A phenylalanine on one of the target's β-strands marked the site considered here, where the strand ran beside a helix bearing both polar and nonpolar side chains. The target was the UPF0102 protein A3J66_02850 from Candidatus Magasanikbacteria, and the binder was a 64-residue minibinder. All structures and outcomes were computed rather than measured, and remain plausible but untested predictions.

The target sequence was: MEKQLVGKRGEQAAALFLQQKGYEVVGMNYFVRGGEIDIIAWDLSGGEQTLCFVEVKTRKHQDGSAERATNYLKLKRIFRAARFYCVRERIDTSVTPIRFEHVSVCGAEAGGRFEISHYIIPVD

The starting binder sequence was: DHIIFSPHEFNVALRMLRIISRARTRRTLRRDLDREMRKVIGTLTPEARDFFLDAKRIVLANFQ

Here is the predicted structure of the unmutated complex.
Amino acid sequence: MEKQLVGKRGEQAAALFLQQKGYEVVGMNYFVRGGEIDIIAWDLSGGEQTLCFVEVKTRKHQDGSAERATNYLKLKRIFRAARFYCVRERIDTSVTPIRFEHVSVCGAEAGGRFEISHYIIPVD
Amino acid sequence: DHIIFSPHEFNVALRMLRIISRARTRRTLRRDLDREMRKVIGTLTPEARDFFLDAKRIVLANFQ
């Protein structure tokens, strides 16, 4: 049971990390046909509320790639799910700031340390 | 932006999230977070302690 929960534990830790930064998590594991988002949250840390769509990657030791490099297919899936969420929740994207973000959760295998890092996905 | 947790501290983060996700009222959320912090605070590095106390404060402030 414990090994198959590694990705879920990483997403849960990412959610707390975001909440400590002043985010309000409003969705986890959001799925639509052809799209998915791990965490949906409002960034309340500034004066203007920003709706953030967050990808969480739990690294398994040999995947050392920094998770700023989301491939084209992953980006398409995230964007699709974000569009459906905004329509369903009646978010006017012309006035609501939207951001795409990444949280990496990297744990050493044999009882080492867990590093959680967070950054904005550059999208244009 | 990052933080590093020991395995113990990582488990504290998971328990805190569970408390937050299950809370139905601000009063029970505060009670349960306070109980968790009292239980673990002496076992945490200063950096993790500050992180979790901040998380508690911010989550309670944002509770709806």
């Amino acid at each position: 049971m414990e090994k198959q929960l590694v990705g879920k534990r990483g997403e849960q830790a990412a959610a707390l990390f975001l909440q400590q930064k002043g985010y309000e998590v409003v969705g986890m594991n959001y799925f639509v046909r052809g799209g998915e988002i791990d965490i949906i949250a409002w960034d309340l840390s500034g004066g203007e509320q920003t709706l953030c769509f967050v990808e969480v990657k739990t690294r398994k030791h040999q995947d050392g790639s920094a998770e700023r490099a989301t491939n084209y297919l992953k980006l398409k899936r995230i964007f699709r799910a974000a569009r459906f969420y905004c329509v369903r929740e009646r978010i006017d994207t012309s006035v609501t700031p939207i951001r795409f973000e990444h949280v990496s959760v990297c744990g050493a295998e044999a009882g080492g340390r867990f590093e959680i890092s967070h950054y904005i996905i550059p999208v244009d | 932006d990052h933080i590093i947790f020991s395995p113990h501290e990582f488990n504290v983060a998971l328990r805190m999230l569970r408390i937050i996700s299950r809370a139905r009222t601000r009063r029970t959320l505060r009670r349960d977070l306070d109980r968790e912090m009292r239980k673990v605070i002496g076992t945490l590095t200063p950096e993790a302690r500050d992180f979790f106390l901040d998380a508690k404060r911010i989550v309670l402030a944002n509770f709806q």

The binder's first strand paired with the target's, making backbone hydrogen bonds from binder D1, I3 and F5 to target H118, I116 and F114, respectively. The binder's first and third helices covered the target helix from R9 to Q20. This design served as the initial running best.

Against the target, I3→M, P7→Y and I20→K together made for a far worse predicted binder. Binder I3 had rested on target F17, P7 had begun the first helix against target G111, G112 and F114, and I20 had only grazed target L16 and Q19. The variant could not be placed reliably on the target, so the loss could not be traced to any one mutation.

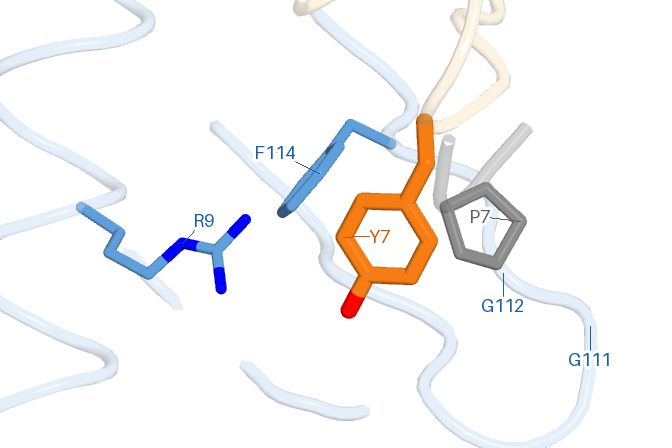
Binder P7→Y near target R9, G111, G112 and F114, with the old side chain gray, the new one orange and target residues blue. Dashes in these pictures mark polar contacts in a single prediction; the text follows the consensus of the predictions, so the two can differ.

P7→S, F51→L and N62→V left the binder much weaker in prediction, again without a dependable complex. In the third helix, binder F51 had covered target L16, F17 and Q20, whereas N62 scarcely reached target G22 and L44. Removing the rings at positions 7 and 51 may have cost nonpolar packing, although their effects were not separated.

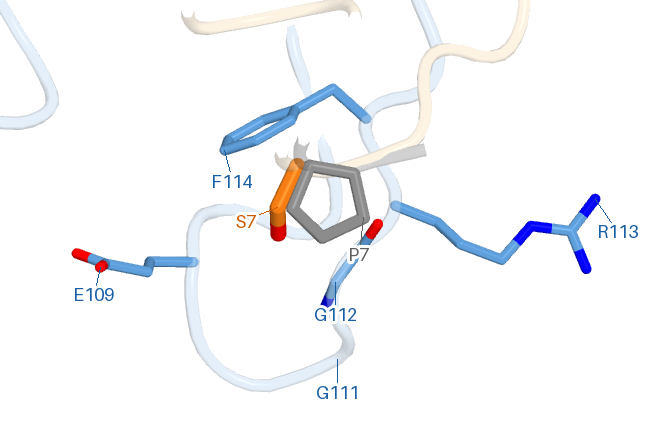
Binder P7→S near target G111, G112, R113 and F114.

For D54→E, A55→T and I58→V, the computed call was better, and all three mutations entered the running best. Each of these third-helix positions had lain against target Q20. Binder E54 kept that contact, the larger T55 also reached target L16, and the shorter V58 drew back. Target L16 gained binder L17 as a partner and lost F51. Repacking around this leucine may have helped, but no mutation could be credited alone.

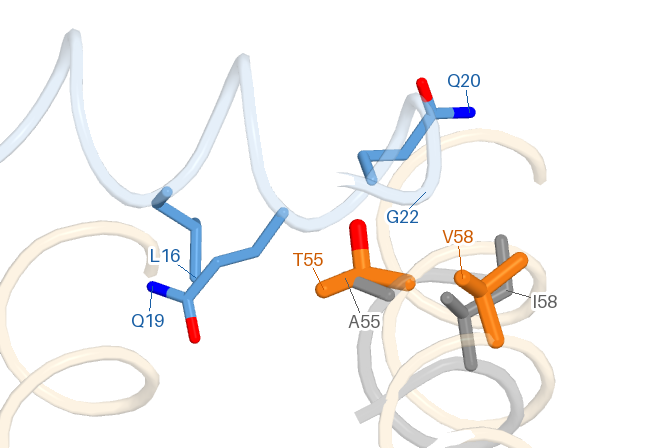
Binder A55→T and I58→V with target L16, Q19, Q20 and G22.

When the binder underwent E54→Y, its complex was predicted to form about as readily. Tyrosine lay against target Q20 just as glutamate had, suggesting that this contact neither required a negative charge nor profited from a ring. E54 was retained.

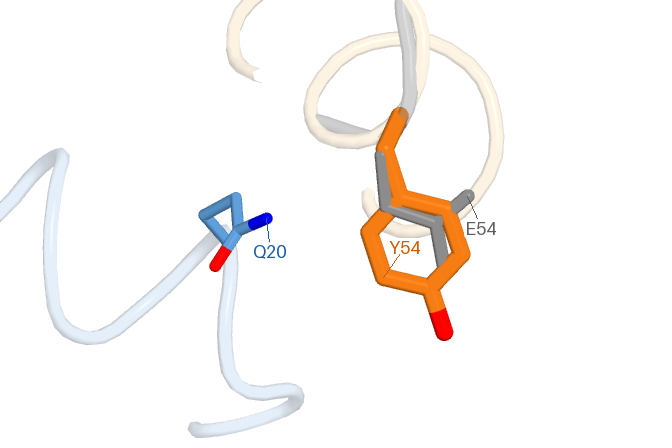
Binder E54→Y beside target Q20.

Given I4→F, F10→Q and V58→S, the binder was expected to bind far worse, and no credible bound arrangement emerged. Binder I4 had lain across target R113 and E115, F10 had sat among target R9, A13 and F114, and V58 was peripheral. A polar amide would plausibly be a poor substitute for a ring between the target's helix and strand, though the other mutations may have contributed.

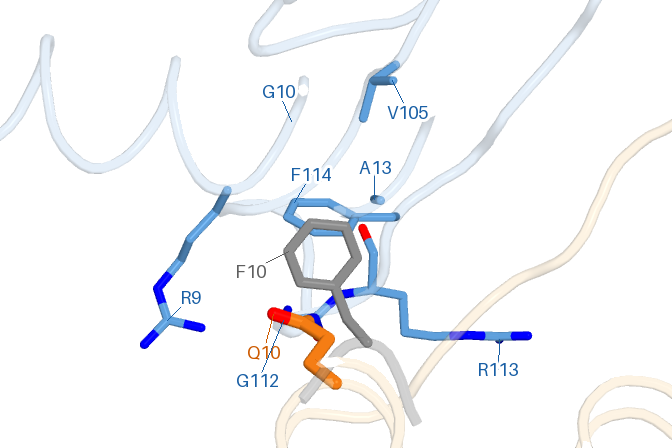
Binder F10→Q among target R9, A13, V105 and F114.

F10→L, L17→V and I20→M greatly weakened predicted binding. Binder L10 kept target F114 but lost R9 and A13, while V17 kept target L16 but lost Q12 and A15. Binder L14 also parted from target A13, and binder M16 from target L16. The closer fit of M20 to target L16 and Q19 apparently could not offset this thinning of the first helix's contact surface.

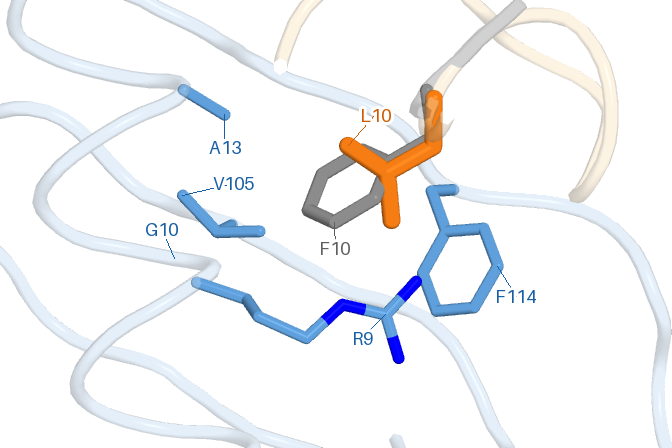
Binder F10→L with target R9, A13, V105 and F114.

Against the target, F51→W with F52→S made for a far worse binder in the model, with no trustworthy placement. Binder F51 had contacted target F17 and Q20, and F52 had covered target L16. The larger indole may have crowded its neighbours, or serine may have left the leucine uncovered.

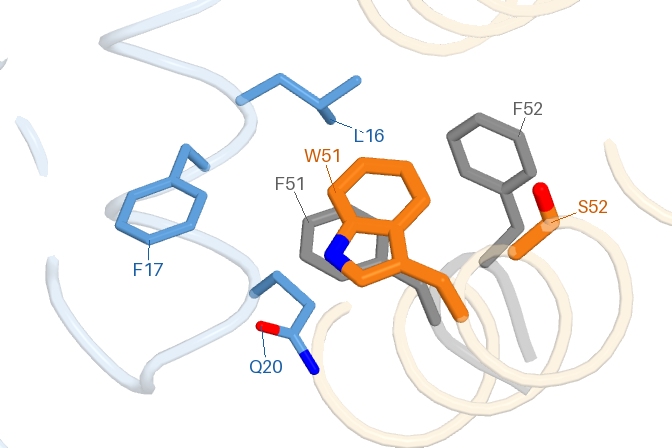
Binder F51→W and F52→S opposite target L16, F17 and Q20.

H2→W and V58→Q left a much weaker predicted binder. Binder H2 had lain against target E115 and S117 on the paired strands, whereas V58 only brushed the end of the target helix. A bulky tryptophan might have disturbed the pairing, but the variant's position on the target was too uncertain to show this.

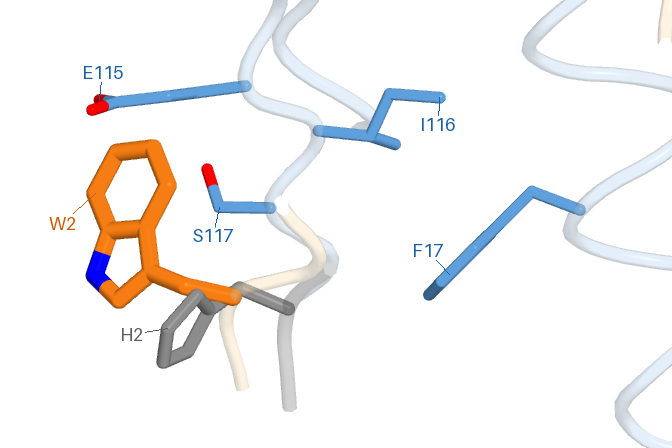
Binder H2→W near target F17, E115, I116 and S117.

For S6→N with T55→A, the predicted call was better, and both mutations were carried forward. Binder N6, in the loop after the strand, remained as loosely associated with target G112 and F114 as serine had been. The restored A55 kept target Q20 and released target L16, which binder F51 regained, while binder I3 added packing against target I116. These small adjustments may have explained the gain, though neither mutation was tested alone.

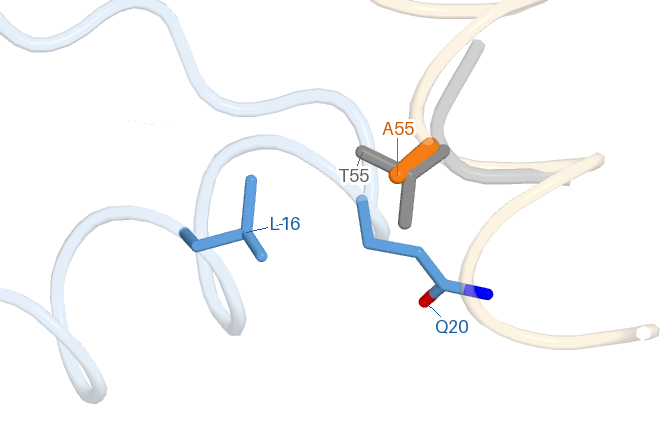
Binder T55→A beside target L16 and Q20.

When the binder underwent F10→Y, its complex was computed to form less readily. The ring kept target A13 and F114 and reached V105, but lost R9, and binder L14 lost target Q12. Since only a hydroxyl had been added, the likely inference was that this largely nonpolar recess accommodated the extra length and polarity poorly.

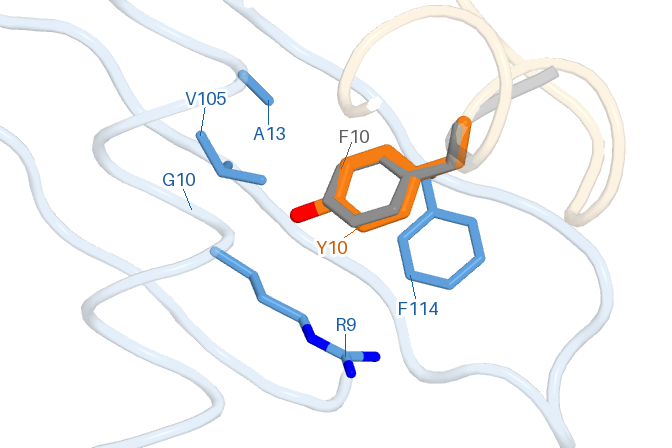
Binder F10→Y among target R9, G10, A13, V105 and F114.

Given P7→E, the binder was expected to bind about the same, and proline stayed. Binder E7 still lay against target F114, and exchanged packing on target G112 for a backbone hydrogen bond to it. Glutamate has the backbone NH that proline lacks, so the new bond may have balanced the loss of the rigid ring.

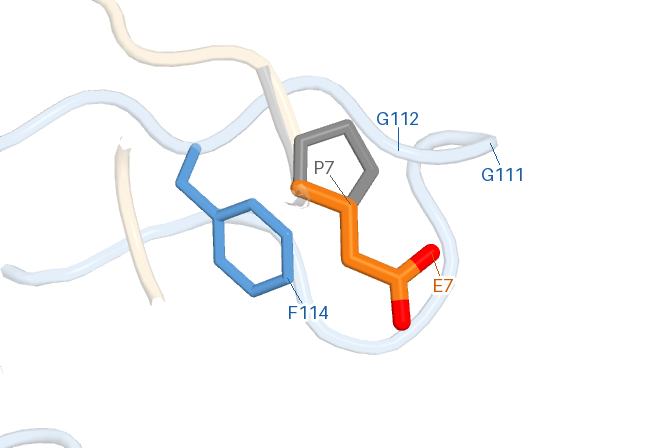
Binder P7→E near target G111, G112 and F114.

I3→V, F10→M and I20→L sharply weakened modelled binding. Binder V3 preserved the contacts with target F17 and I116, L20 settled against target Q19, and N11 gained a hydrogen bond to target R9. However, binder M10 no longer packed against that arginine, and binder L14 lost target A13. The lost contacts pointed to the missing aromatic ring, without isolating it as the cause.

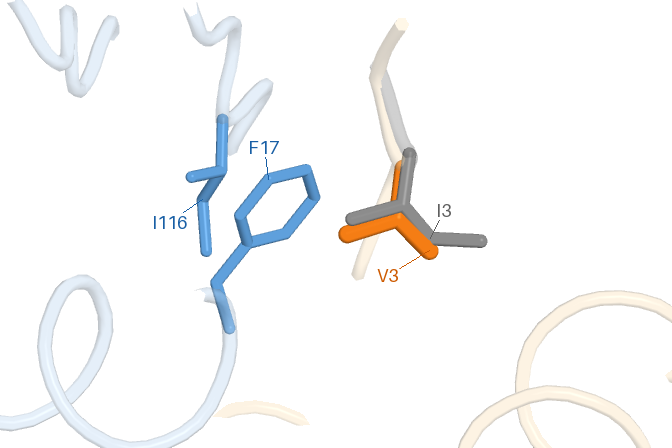
Binder I3→V beside target F17 and I116.

Against the target, L17→Y made for a better predicted binder, which became the running best. Tyrosine contacted the same target residues as leucine, Q12 and A15, while binder I20 closed onto target Q19 and binder F51 lost target L16. A broad ring with a polar tip may have suited this partly polar face of the target helix, although no new hydrogen bond appeared.

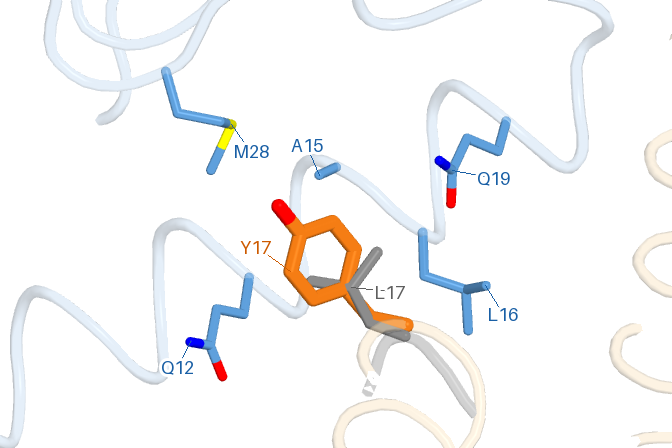
Binder L17→Y with target Q12, A15, L16, Q19 and M28.

When the binder underwent P7→E, N11→D and E54→D, its complex was predicted to form about as readily, and the running best stood. Binder E7 made the backbone bond to target G112, D54 hydrogen-bonded to target Q20, and D11 remained at the fringe of target R9 without forming a salt bridge. The new polar bonds may have offered little over bonds to water.

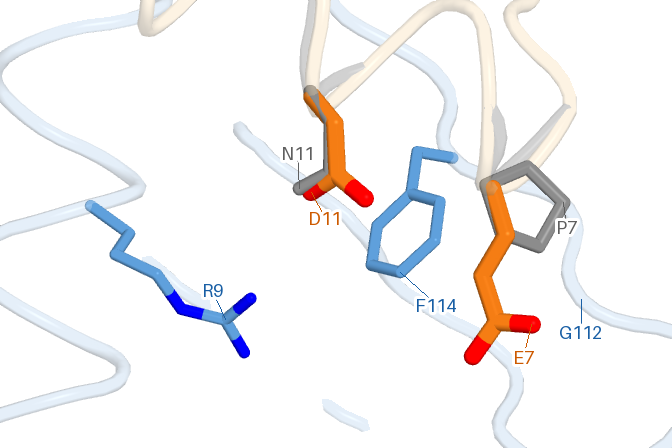
Binder P7→E and N11→D near target R9, G112 and F114.

Given P7→E alone, now alongside Y17, the binder was expected to bind much as before, and the mutation was not kept. Binder E7 again bonded to the backbone of target G112 and rested on target F114, supporting the view that glutamate and proline were comparable ways to begin this helix.

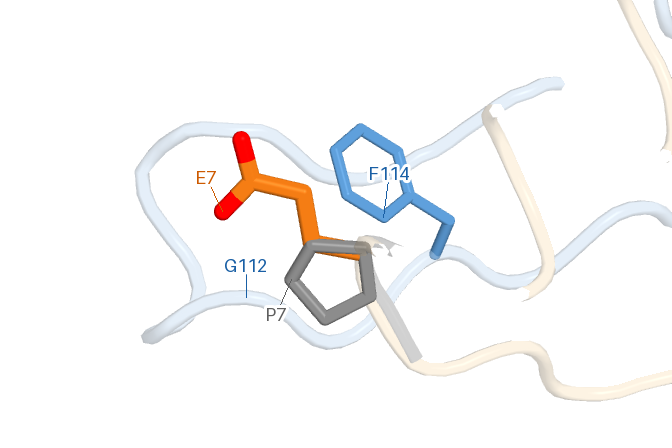
Binder P7→E beside target G112 and F114.

A13→W and V59→Q severely weakened predicted binding. Binder A13 had hardly met target L16, whereas tryptophan contacted target A13, L16, F17 and Q20 and hydrogen-bonded to the backbone of target A13. Binder Q59, like valine, only skimmed target Q19. Meanwhile, binder F10, L14 and M16 lost target R9, Q12 and L16, respectively, suggesting that the indole wedged into the interface at the expense of established packing.

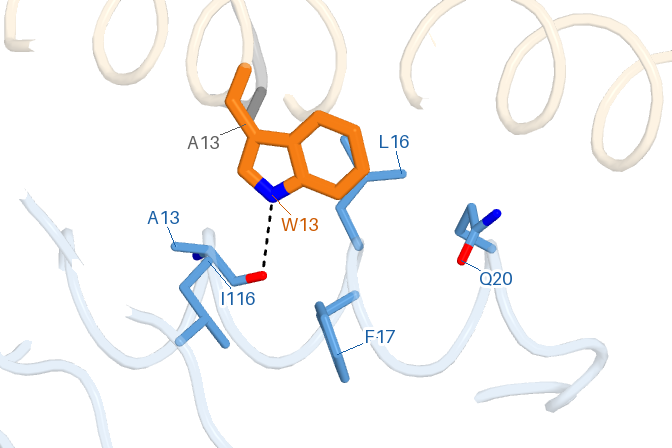
Binder A13→W among target A13, L16, F17, Q20 and I116.

For F10→K with R18→Q, the computed call was worse. Binder K10 kept target F114 but lost target A13 and brought a positive charge close to target R9. Binder P7 lost target F114, and binder L14 lost target A13. Repulsion and poorer packing probably outweighed a new hydrogen bond from Q18 to target Q12 and the return of binder F51 to target L16.

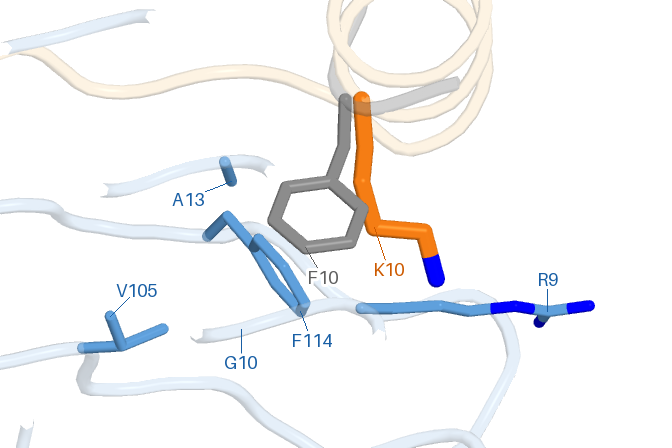
Binder F10→K with target R9, A13, V105 and F114.

M16→Q and A55→S left a roughly equal predicted binder and were not adopted. Binder Q16 still lay against target L16 and S55 against target Q20, although binder I20 lost target Q19. Both positions seemed to tolerate a polar side chain of similar size.

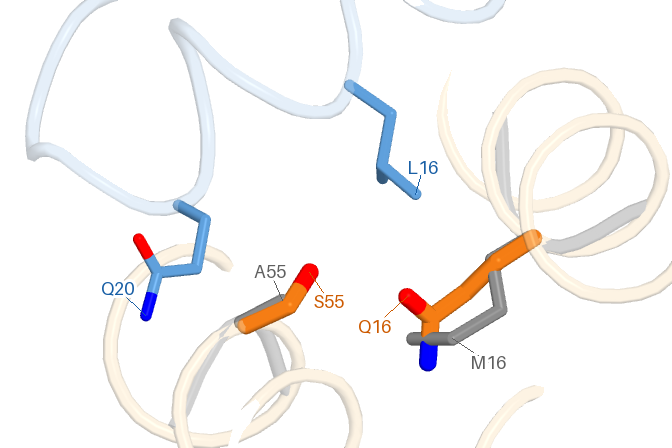
Binder A55→S and M16→Q beside target L16 and Q20.

The best design overall carried S6→N, L17→Y, D54→E and I58→V, with position 55 back at alanine. It was predicted to bind far better than the starting design, and its interface was modelled with confidence. At the periphery, binder N62 rested on target L44 and binder Q64 hydrogen-bonded to target E24.

Its sequence was: DHIIFNPHEFNVALRMYRIISRARTRRTLRRDLDREMRKVIGTLTPEARDFFLEAKRVVLANFQ

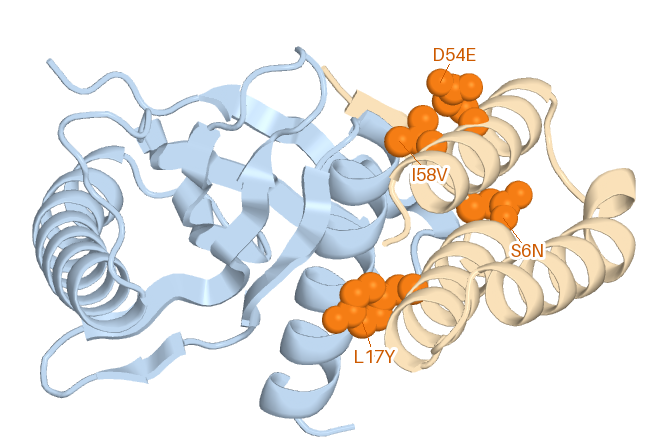
The whole final complex, with the target pale blue, the binder pale orange and side chains that differ from the start as orange spheres.

Taken together, the predictions favored a binder whose first five residues paired with target F114 to H118 while two helices covered the neighbouring target helix. The clearest preference was for phenylalanine at binder position 10, between target R9, A13 and F114. Every variant replacing it fared worse, although only tyrosine was tested alone. Tyrosine was favored over leucine at binder position 17, against target Q12 and A15. The favored designs also kept binder L14 beside F10, and the binder's F51 and F52 rings over target L16, F17 and Q20.

There was more freedom elsewhere in the binder: position 7 accepted proline or glutamate, 16 methionine or glutamine, 54 an acidic residue or tyrosine, and 55 several small side chains. The predictions disfavored variants with tryptophan at binder positions 2, 13 or 51, or with lysine beside target R9, although each came with another mutation. Above all, they favored preserving the first helix's packing against target R9, Q12 and A13 over gaining hydrogen bonds at its expense.